Design review: a minibinder for an EfeO-type cupredoxin-like protein

The target is an EfeO-type cupredoxin-like domain-containing protein from Candidatus Paracaedibacteraceae.

Target sequence, possibly one domain of the protein: MMKLKLHYLILGILISTNSVLASTIHVTNHNKKPINIKIVAKEDKNAVTKMEIPAQQESTFTVDSEHLNGKSIYSIKGDTNPFTMGGKCEDLNVEKNYNVTFKNDKVGTSCVAELIK

Starting binder: DEEIYTPEELYESFLDFLEELRENNPEFTDELEQRLEEKYDELAKNMDGSTDEQPRKMREELMKIMREFAAKQQQ

Co-folded model of the target and the binder:
Amino acid sequence: MMKLKLHYLILGILISTNSVLASTIHVTNHNKKPINIKIVAKEDKNAVTKMEIPAQQESTFTVDSEHLNGKSIYSIKGDTNPFTMGGKCEDLNVEKNYNVTFKNDKVGTSCVAELIK
Amino acid sequence: DEEIYTPEELYESFLDFLEELRENNPEFTDELEQRLEEKYDELAKNMDGSTDEQPRKMREELMKIMREFAAKQQQ
Repeated sequence: MMKLKLHYLILGILISTNSVLASTIHVTNHNKKPINIKIVAKEDKNAVTKMEIPAQQESTFTVDSEHLNGKSIYSIKGDTNPFTMGGKCEDLNVEKNYNVTFKNDKVGTSCVAELIK
Repeated sequence: DEEIYTPEELYESFLDFLEELRENNPEFTDELEQRLEEKYDELAKNMDGSTDEQPRKMREELMKIMREFAAKQQQ
């Protein structure tokens, strides 16, 4: 069952190089419902990464410049329901790290991003 | 960036939306809920044969009702 050695080694090497421009974001969902998240490059709307964070939980995600098609600026959107307004944090930079929080709002959720360092 | 919903999934999301409004807005009334439900039913019957943009179009119409209600209570 373990072809894992080779695949694991390759993945480990890629992760350990750390030479790729990458932003670490800590995303916290303070809503009582799961939140669907989209990370979109500012200048290339086709460069989209999607994820879901369960209610009242957090996740750490790496935003890679390659996932942004070489762009440096991205936005993060979060929606808990198709009928509500989602939260959006704009103008995040792939060279910086952020704490991103989605908070319950009167209608839907709102986004706050804080620079780490 | 629209998702496609089955009629059942869309309705369940609408009910969750109403529940969230009630939980987060003390000014939410049974009258507003009834207006939103009536509008939802109207929109669901009048959608064309495609469901690819249903939630966005419905949200825009429902938000009009929400904005009218909010304007009467806030300045």

All structures and changes in binding described here are computed predictions, not measurements.

Round 1 makes the change F17R in the binder, and predicted binding is greatly reduced. Phe17, on the first helix, lies against the target's Phe83 and Thr84, whereas the arginine variant cannot be placed reliably on the target. A charged side chain probably suits this largely nonpolar contact poorly. The starting design remains the current lead.

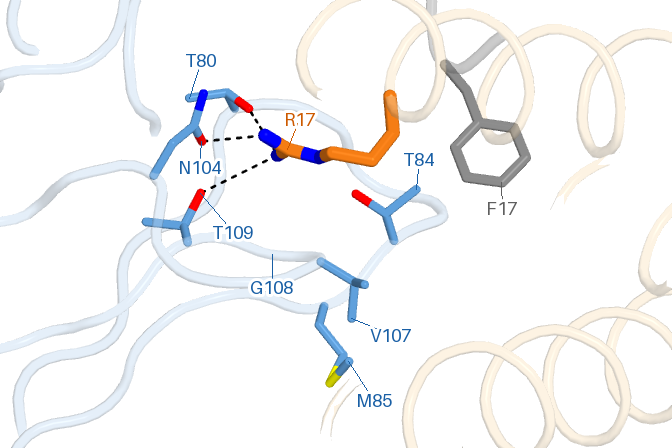
F17R, with the old side chain in gray, the new one in orange and target residues, including Thr84, Met85 and Val107, in blue. These views use one predicted model apiece and draw its polar contacts as dashes; only those that persist from model to model count as bonds in the text.

Round 2 combines D1S/F17H/Y40F, which is computed to be highly unfavorable and is dropped. The binder's Asp1 only grazes the target, but its Phe17 and second-helix Tyr40 both touch target Phe83. No dependable complex emerges. A more polar ring at 17 is a plausible cause, though the three changes cannot be separated.

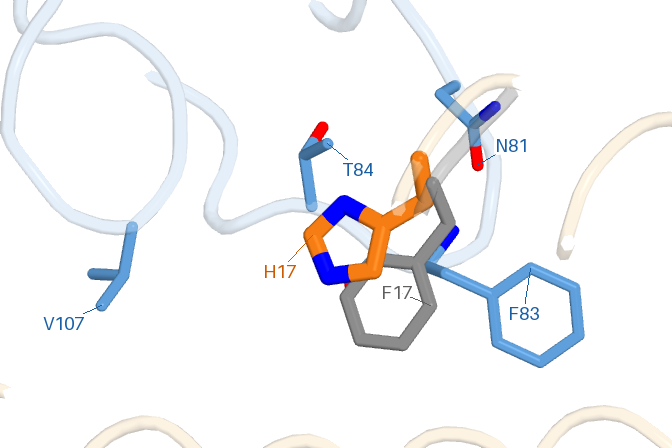
F17H beside the target's Asn81, Phe83, Thr84 and Val107.

In round 3, F14E makes the modelled interaction much weaker, leaving the binding mode uncertain, and is discarded. Phe14 is another first-helix ring against target Phe83. Glutamate would put a charge beside that hydrophobic side chain and may also disturb the binder's core.

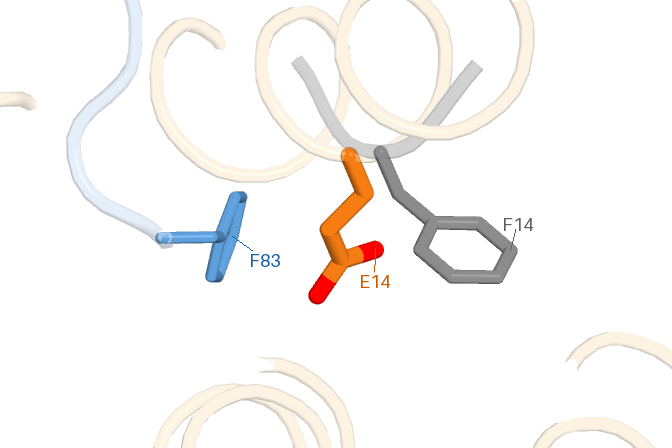
F14E next to the target's Phe83.

Round 4 tries Y40P/L62A and is predicted to be severely damaging, so neither change is kept. Tyr40 and Leu62 reach target Phe83 from the binder's second and third helices, and the variant has no convincing docked structure. Proline could disrupt its helix, alanine could leave a cavity, or both.

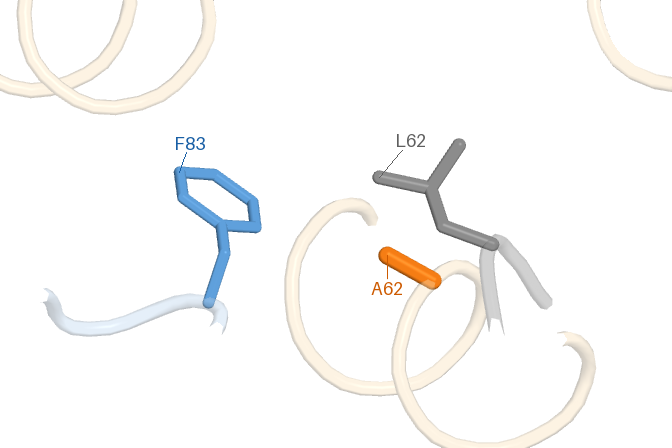
L62A with the target's Phe83.

With R56K in round 5, predicted binding is essentially unchanged. Neither arginine nor lysine at this third-helix position holds a steady target contact here. The binder's Pro55 now meets target Pro82, to no evident benefit, and the current lead stands.

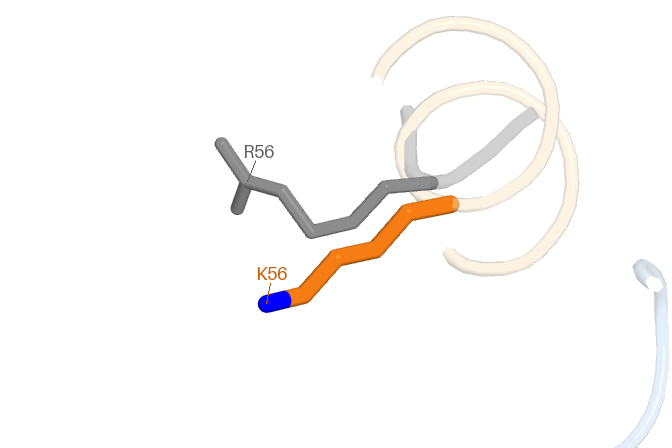
R56K, with no target residue near enough to draw.

Round 6 tests E27Y, which is predicted to be tolerated but is not adopted. The binder's loop residue Glu27 brushes target Lys106, while tyrosine finds no lasting partner. Binder Asn25 loses its hydrogen bond to that lysine's backbone, perhaps offset by binder Glu20 and Pro55 settling against target Val107 and Pro82, respectively.

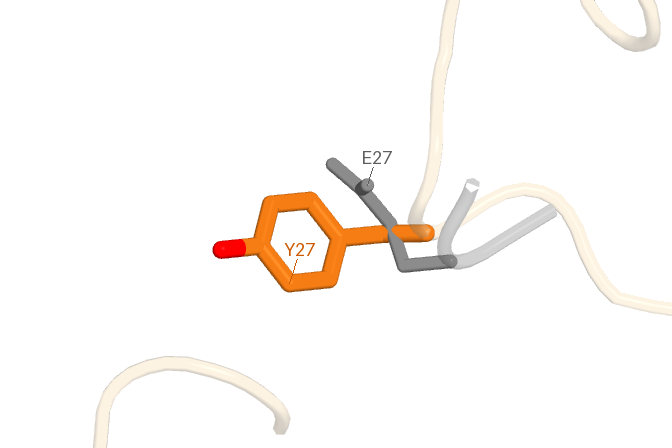
E27Y, with the old binder laid onto the new pose and no target residue close enough to show.

Y5L/F14L/L21T, in round 7, is expected to reduce affinity sharply and is set aside. The original side chains touch the target's Pro82, Phe83 and Val107, respectively. All three become smaller, and no trustworthy complex is found. The likely cost is lost hydrophobic surface, though it cannot be pinned on one position.

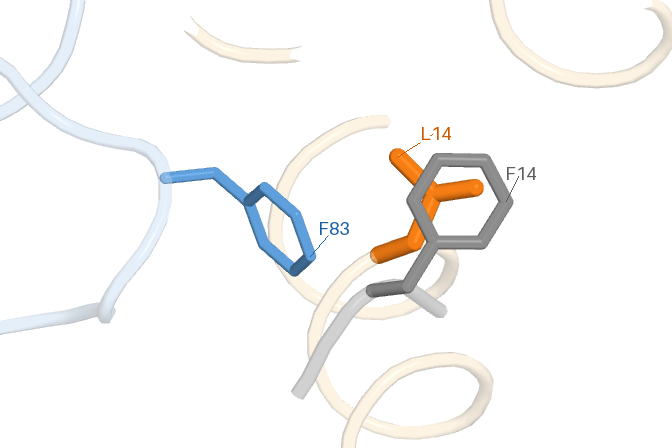
F14L alongside the target's Phe83.

Round 8 introduces N25Q, and the modelled interaction is about as strong as before. Asn25, in the loop after the first helix, rests on target Lys106 and hydrogen-bonds to its backbone; the longer glutamine only skims it. Binder Asn24 takes over the backbone bond and binder Glu20 pairs with target Lys33, which may compensate. The change is not kept.

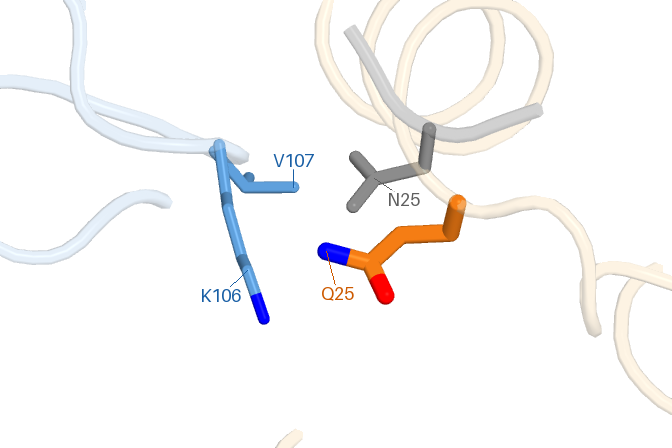
N25Q near the target's Lys106 and Val107.

Round 9 pairs E20F/L62F, and predicted binding is greatly improved. Glu20, on the first helix, makes only glancing contacts, whereas phenylalanine lies against the target's Thr84, Asn104, Lys106, Val107 and Gly108. Binder Phe62 keeps leucine's contact with target Phe83, while binder Tyr40 loses its own, and binder Asp16 gains a salt bridge to target Lys33. Filling the space at 20 is an attractive explanation, but the larger side chain at 62 may contribute too. This variant becomes the current lead.

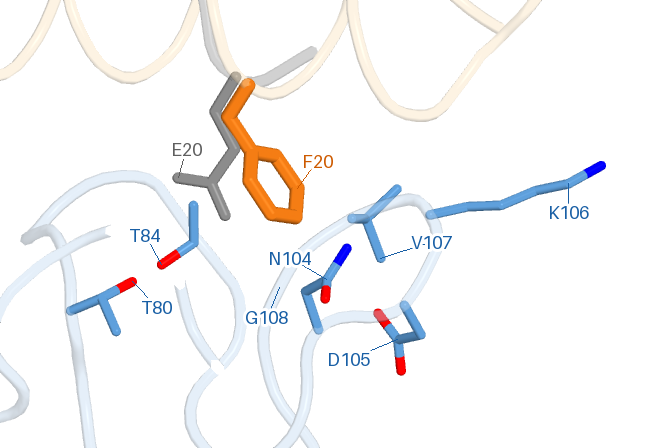
E20F among target residues including Thr84, Asn104, Lys106, Val107 and Gly108.

Round 10 applies E3Y/F14W/R56A, with little effect on predicted binding, and the current lead is retained. Binder positions 3 and 56 have at most marginal target contact before and after. Trp14 meets target Phe83 as phenylalanine does, suggesting room for a larger aromatic ring.

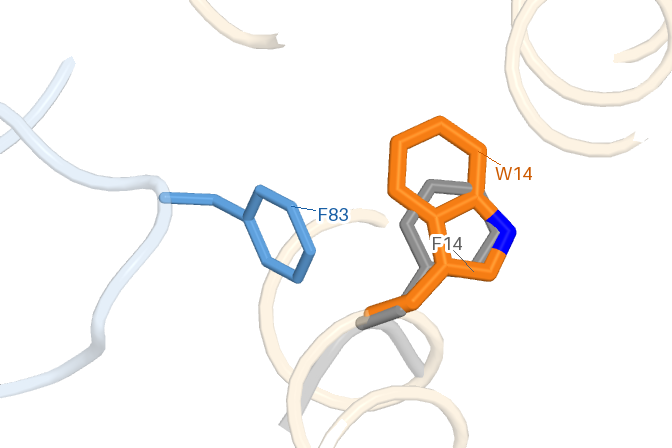
F14W against the target's Phe83.

In round 11, D1N/S13L/P55A is computed to be favorable, and all three changes are carried forward. Binder residue 1 loses a backbone hydrogen bond to target Lys38. Leu13 retains serine's backbone bond to target Asn81, and both Leu13 and Ala55 touch target Pro82 and Phe83 as their predecessors do. These contacts do not explain the gain. Leucine may cover the nonpolar pair more fully, or alanine may steady the third helix.

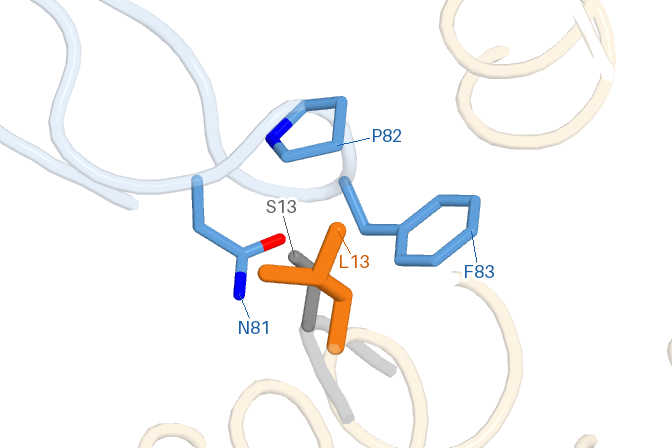
S13L beside the target's Asn81, Pro82 and Phe83.

Round 12 brings D16Y/N24T/A55Q, and the modelled interaction gets far weaker, with no reliable binding mode. Tyrosine cannot reproduce the salt bridge from binder Asp16 to target Lys33, and glutamine may crowd target Pro82 and Phe83. Binder Asn24 has only light contacts to lose, though threonine is a poor helix former. The whole set is dropped.

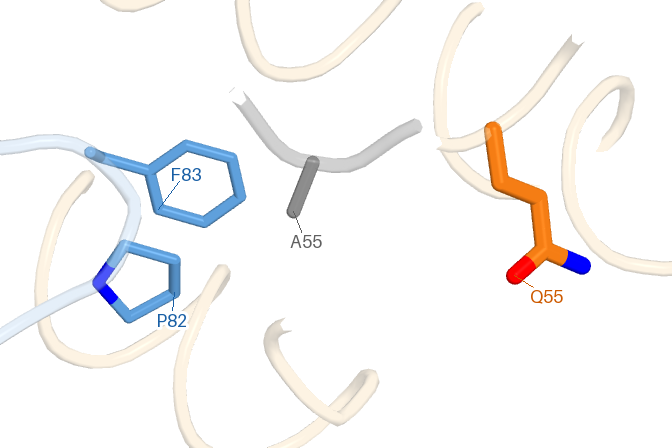
A55Q near the target's Pro82 and Phe83, with the variant laid onto the earlier design's pose.

L13F, in round 13, leaves predicted binding about where it is. Phenylalanine preserves leucine's contacts and also leans on target Asn81, while binder Ala55 loses touch with target Phe83. Extra bulk seems to add nothing overall, and Leu13 stays.

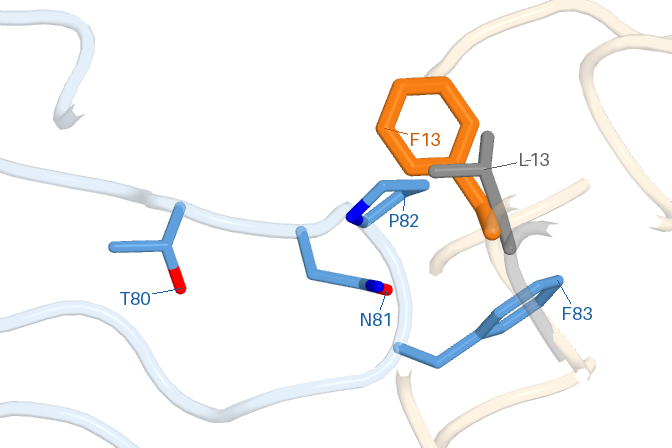
L13F with the target's Thr80, Asn81, Pro82 and Phe83.

Round 14 combines L13A/F17H, which is expected to reduce affinity and is not retained. Ala13 still touches target Asn81, Pro82 and Phe83 but loses the backbone bond to Asn81. His17 keeps phenylalanine's contacts and adds hydrogen bonds to target Thr84 and the Phe83 backbone. Meanwhile, binder Arg59 loses its bond to the target's Thr84 backbone, and binder Phe20 leaves target Lys106. The new polar contacts apparently fail to repay these losses and the reduced hydrophobic bulk.

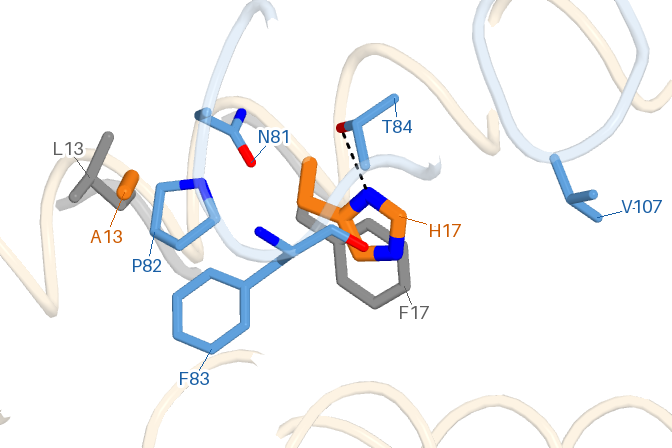
F17H and L13A by the target's Asn81, Pro82, Phe83, Thr84 and Val107.

Round 15 makes M58L, which is computed to be neutral, so the current lead keeps methionine. Both side chains reach target Phe83 from the third helix, suggesting that either medium-sized hydrophobic residue serves.

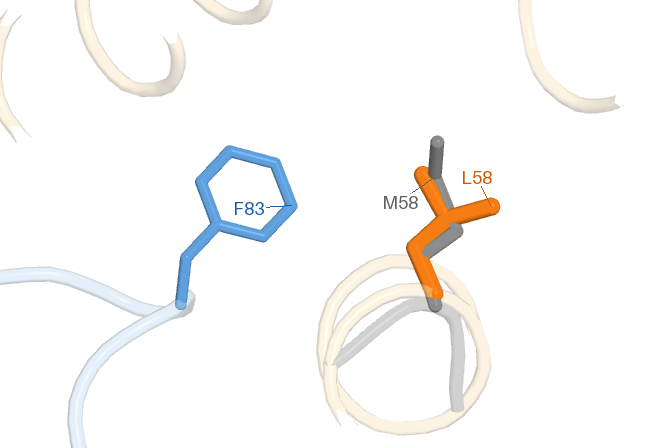
M58L next to the target's Phe83.

For F20L/N24Y/N25E in round 16, predicted binding is reduced, and the set is discarded. Leu20 hardly reaches the surface that phenylalanine covers. Tyr24 hydrogen-bonds to target Asn104 and rests on Lys106, but Glu25 gives up asparagine's bond to the Lys106 backbone and touches Val107 instead. A salt bridge from binder Glu23 to target Lys32 also disappears. Losing the ring at 20 may matter, though it is not isolated.

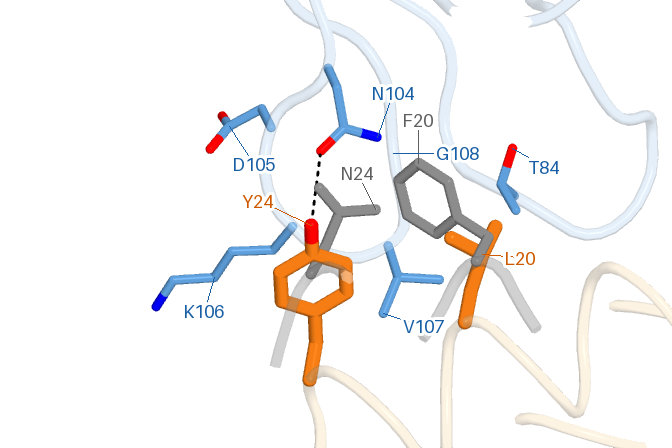
F20L and N24Y near target residues including Asn104, Lys106 and Val107.

Round 17 tests F20H, which is predicted to be advantageous and is kept. Histidine touches less of the target than phenylalanine, but stays against Val107 and Gly108 and hydrogen-bonds to the backbones of Asp105 and Gly108. Binder Leu13, Leu21 and Asn24 also gain contact with target Asn81, Val107 and Lys106, respectively. A ring that can satisfy exposed backbone groups seems well matched to this loop.

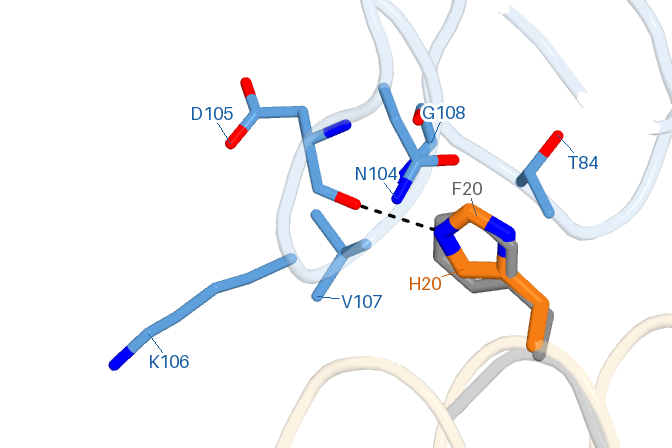
F20H with target residues including Asp105, Val107 and Gly108.

The best design overall carries D1N/S13L/E20H/P55A/L62F. Its interface is confidently modelled, and its predicted binding is greatly improved over the start.

Final binder: NEEIYTPEELYELFLDFLEHLRENNPEFTDELEQRLEEKYDELAKNMDGSTDEQARKMREEFMKIMREFAAKQQQ

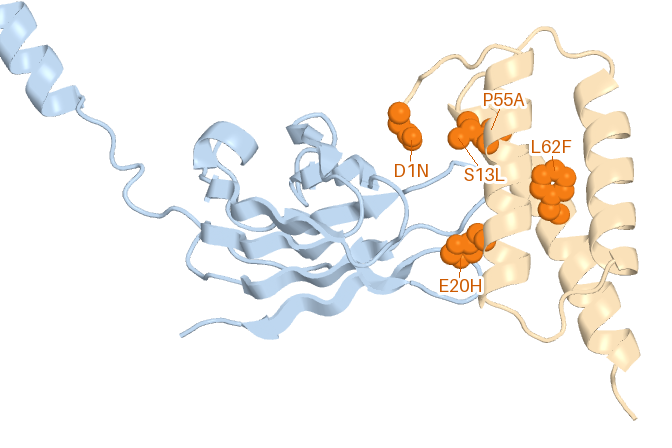
The whole final complex, with the target pale blue, the binder pale orange and side chains that differ from the start as orange spheres.

The predictions favor a hydrophobic pocket around the target's Phe83, formed by binder positions 10, 13, 14, 17, 55, 58 and 62. They support aromatic residues at 14 and 17, leucine or phenylalanine at 13, and methionine or leucine at 58. Alanine at 55 and phenylalanine at 62 have support only in combination with other changes.

At the target loop from Asn104 to Gly108, the predictions favor a ring at binder position 20, with hydrogen-bonding histidine the best of those tried. The final model also places binder Leu21 on target Val107 and uses binder Asn24 and Asn25 for hydrogen bonds to that loop. Salt bridges link binder Asp16, Glu27 and Arg56 to target Lys33, Lys106 and Asp79, respectively, although replacing the last two binder residues is tolerated in earlier designs.

Above all, the predictions argue against charge at binder positions 14 and 17. Less directly, they discourage histidine at 17, proline within the second helix, and shrinking the hydrophobic side chains around the target's Phe83.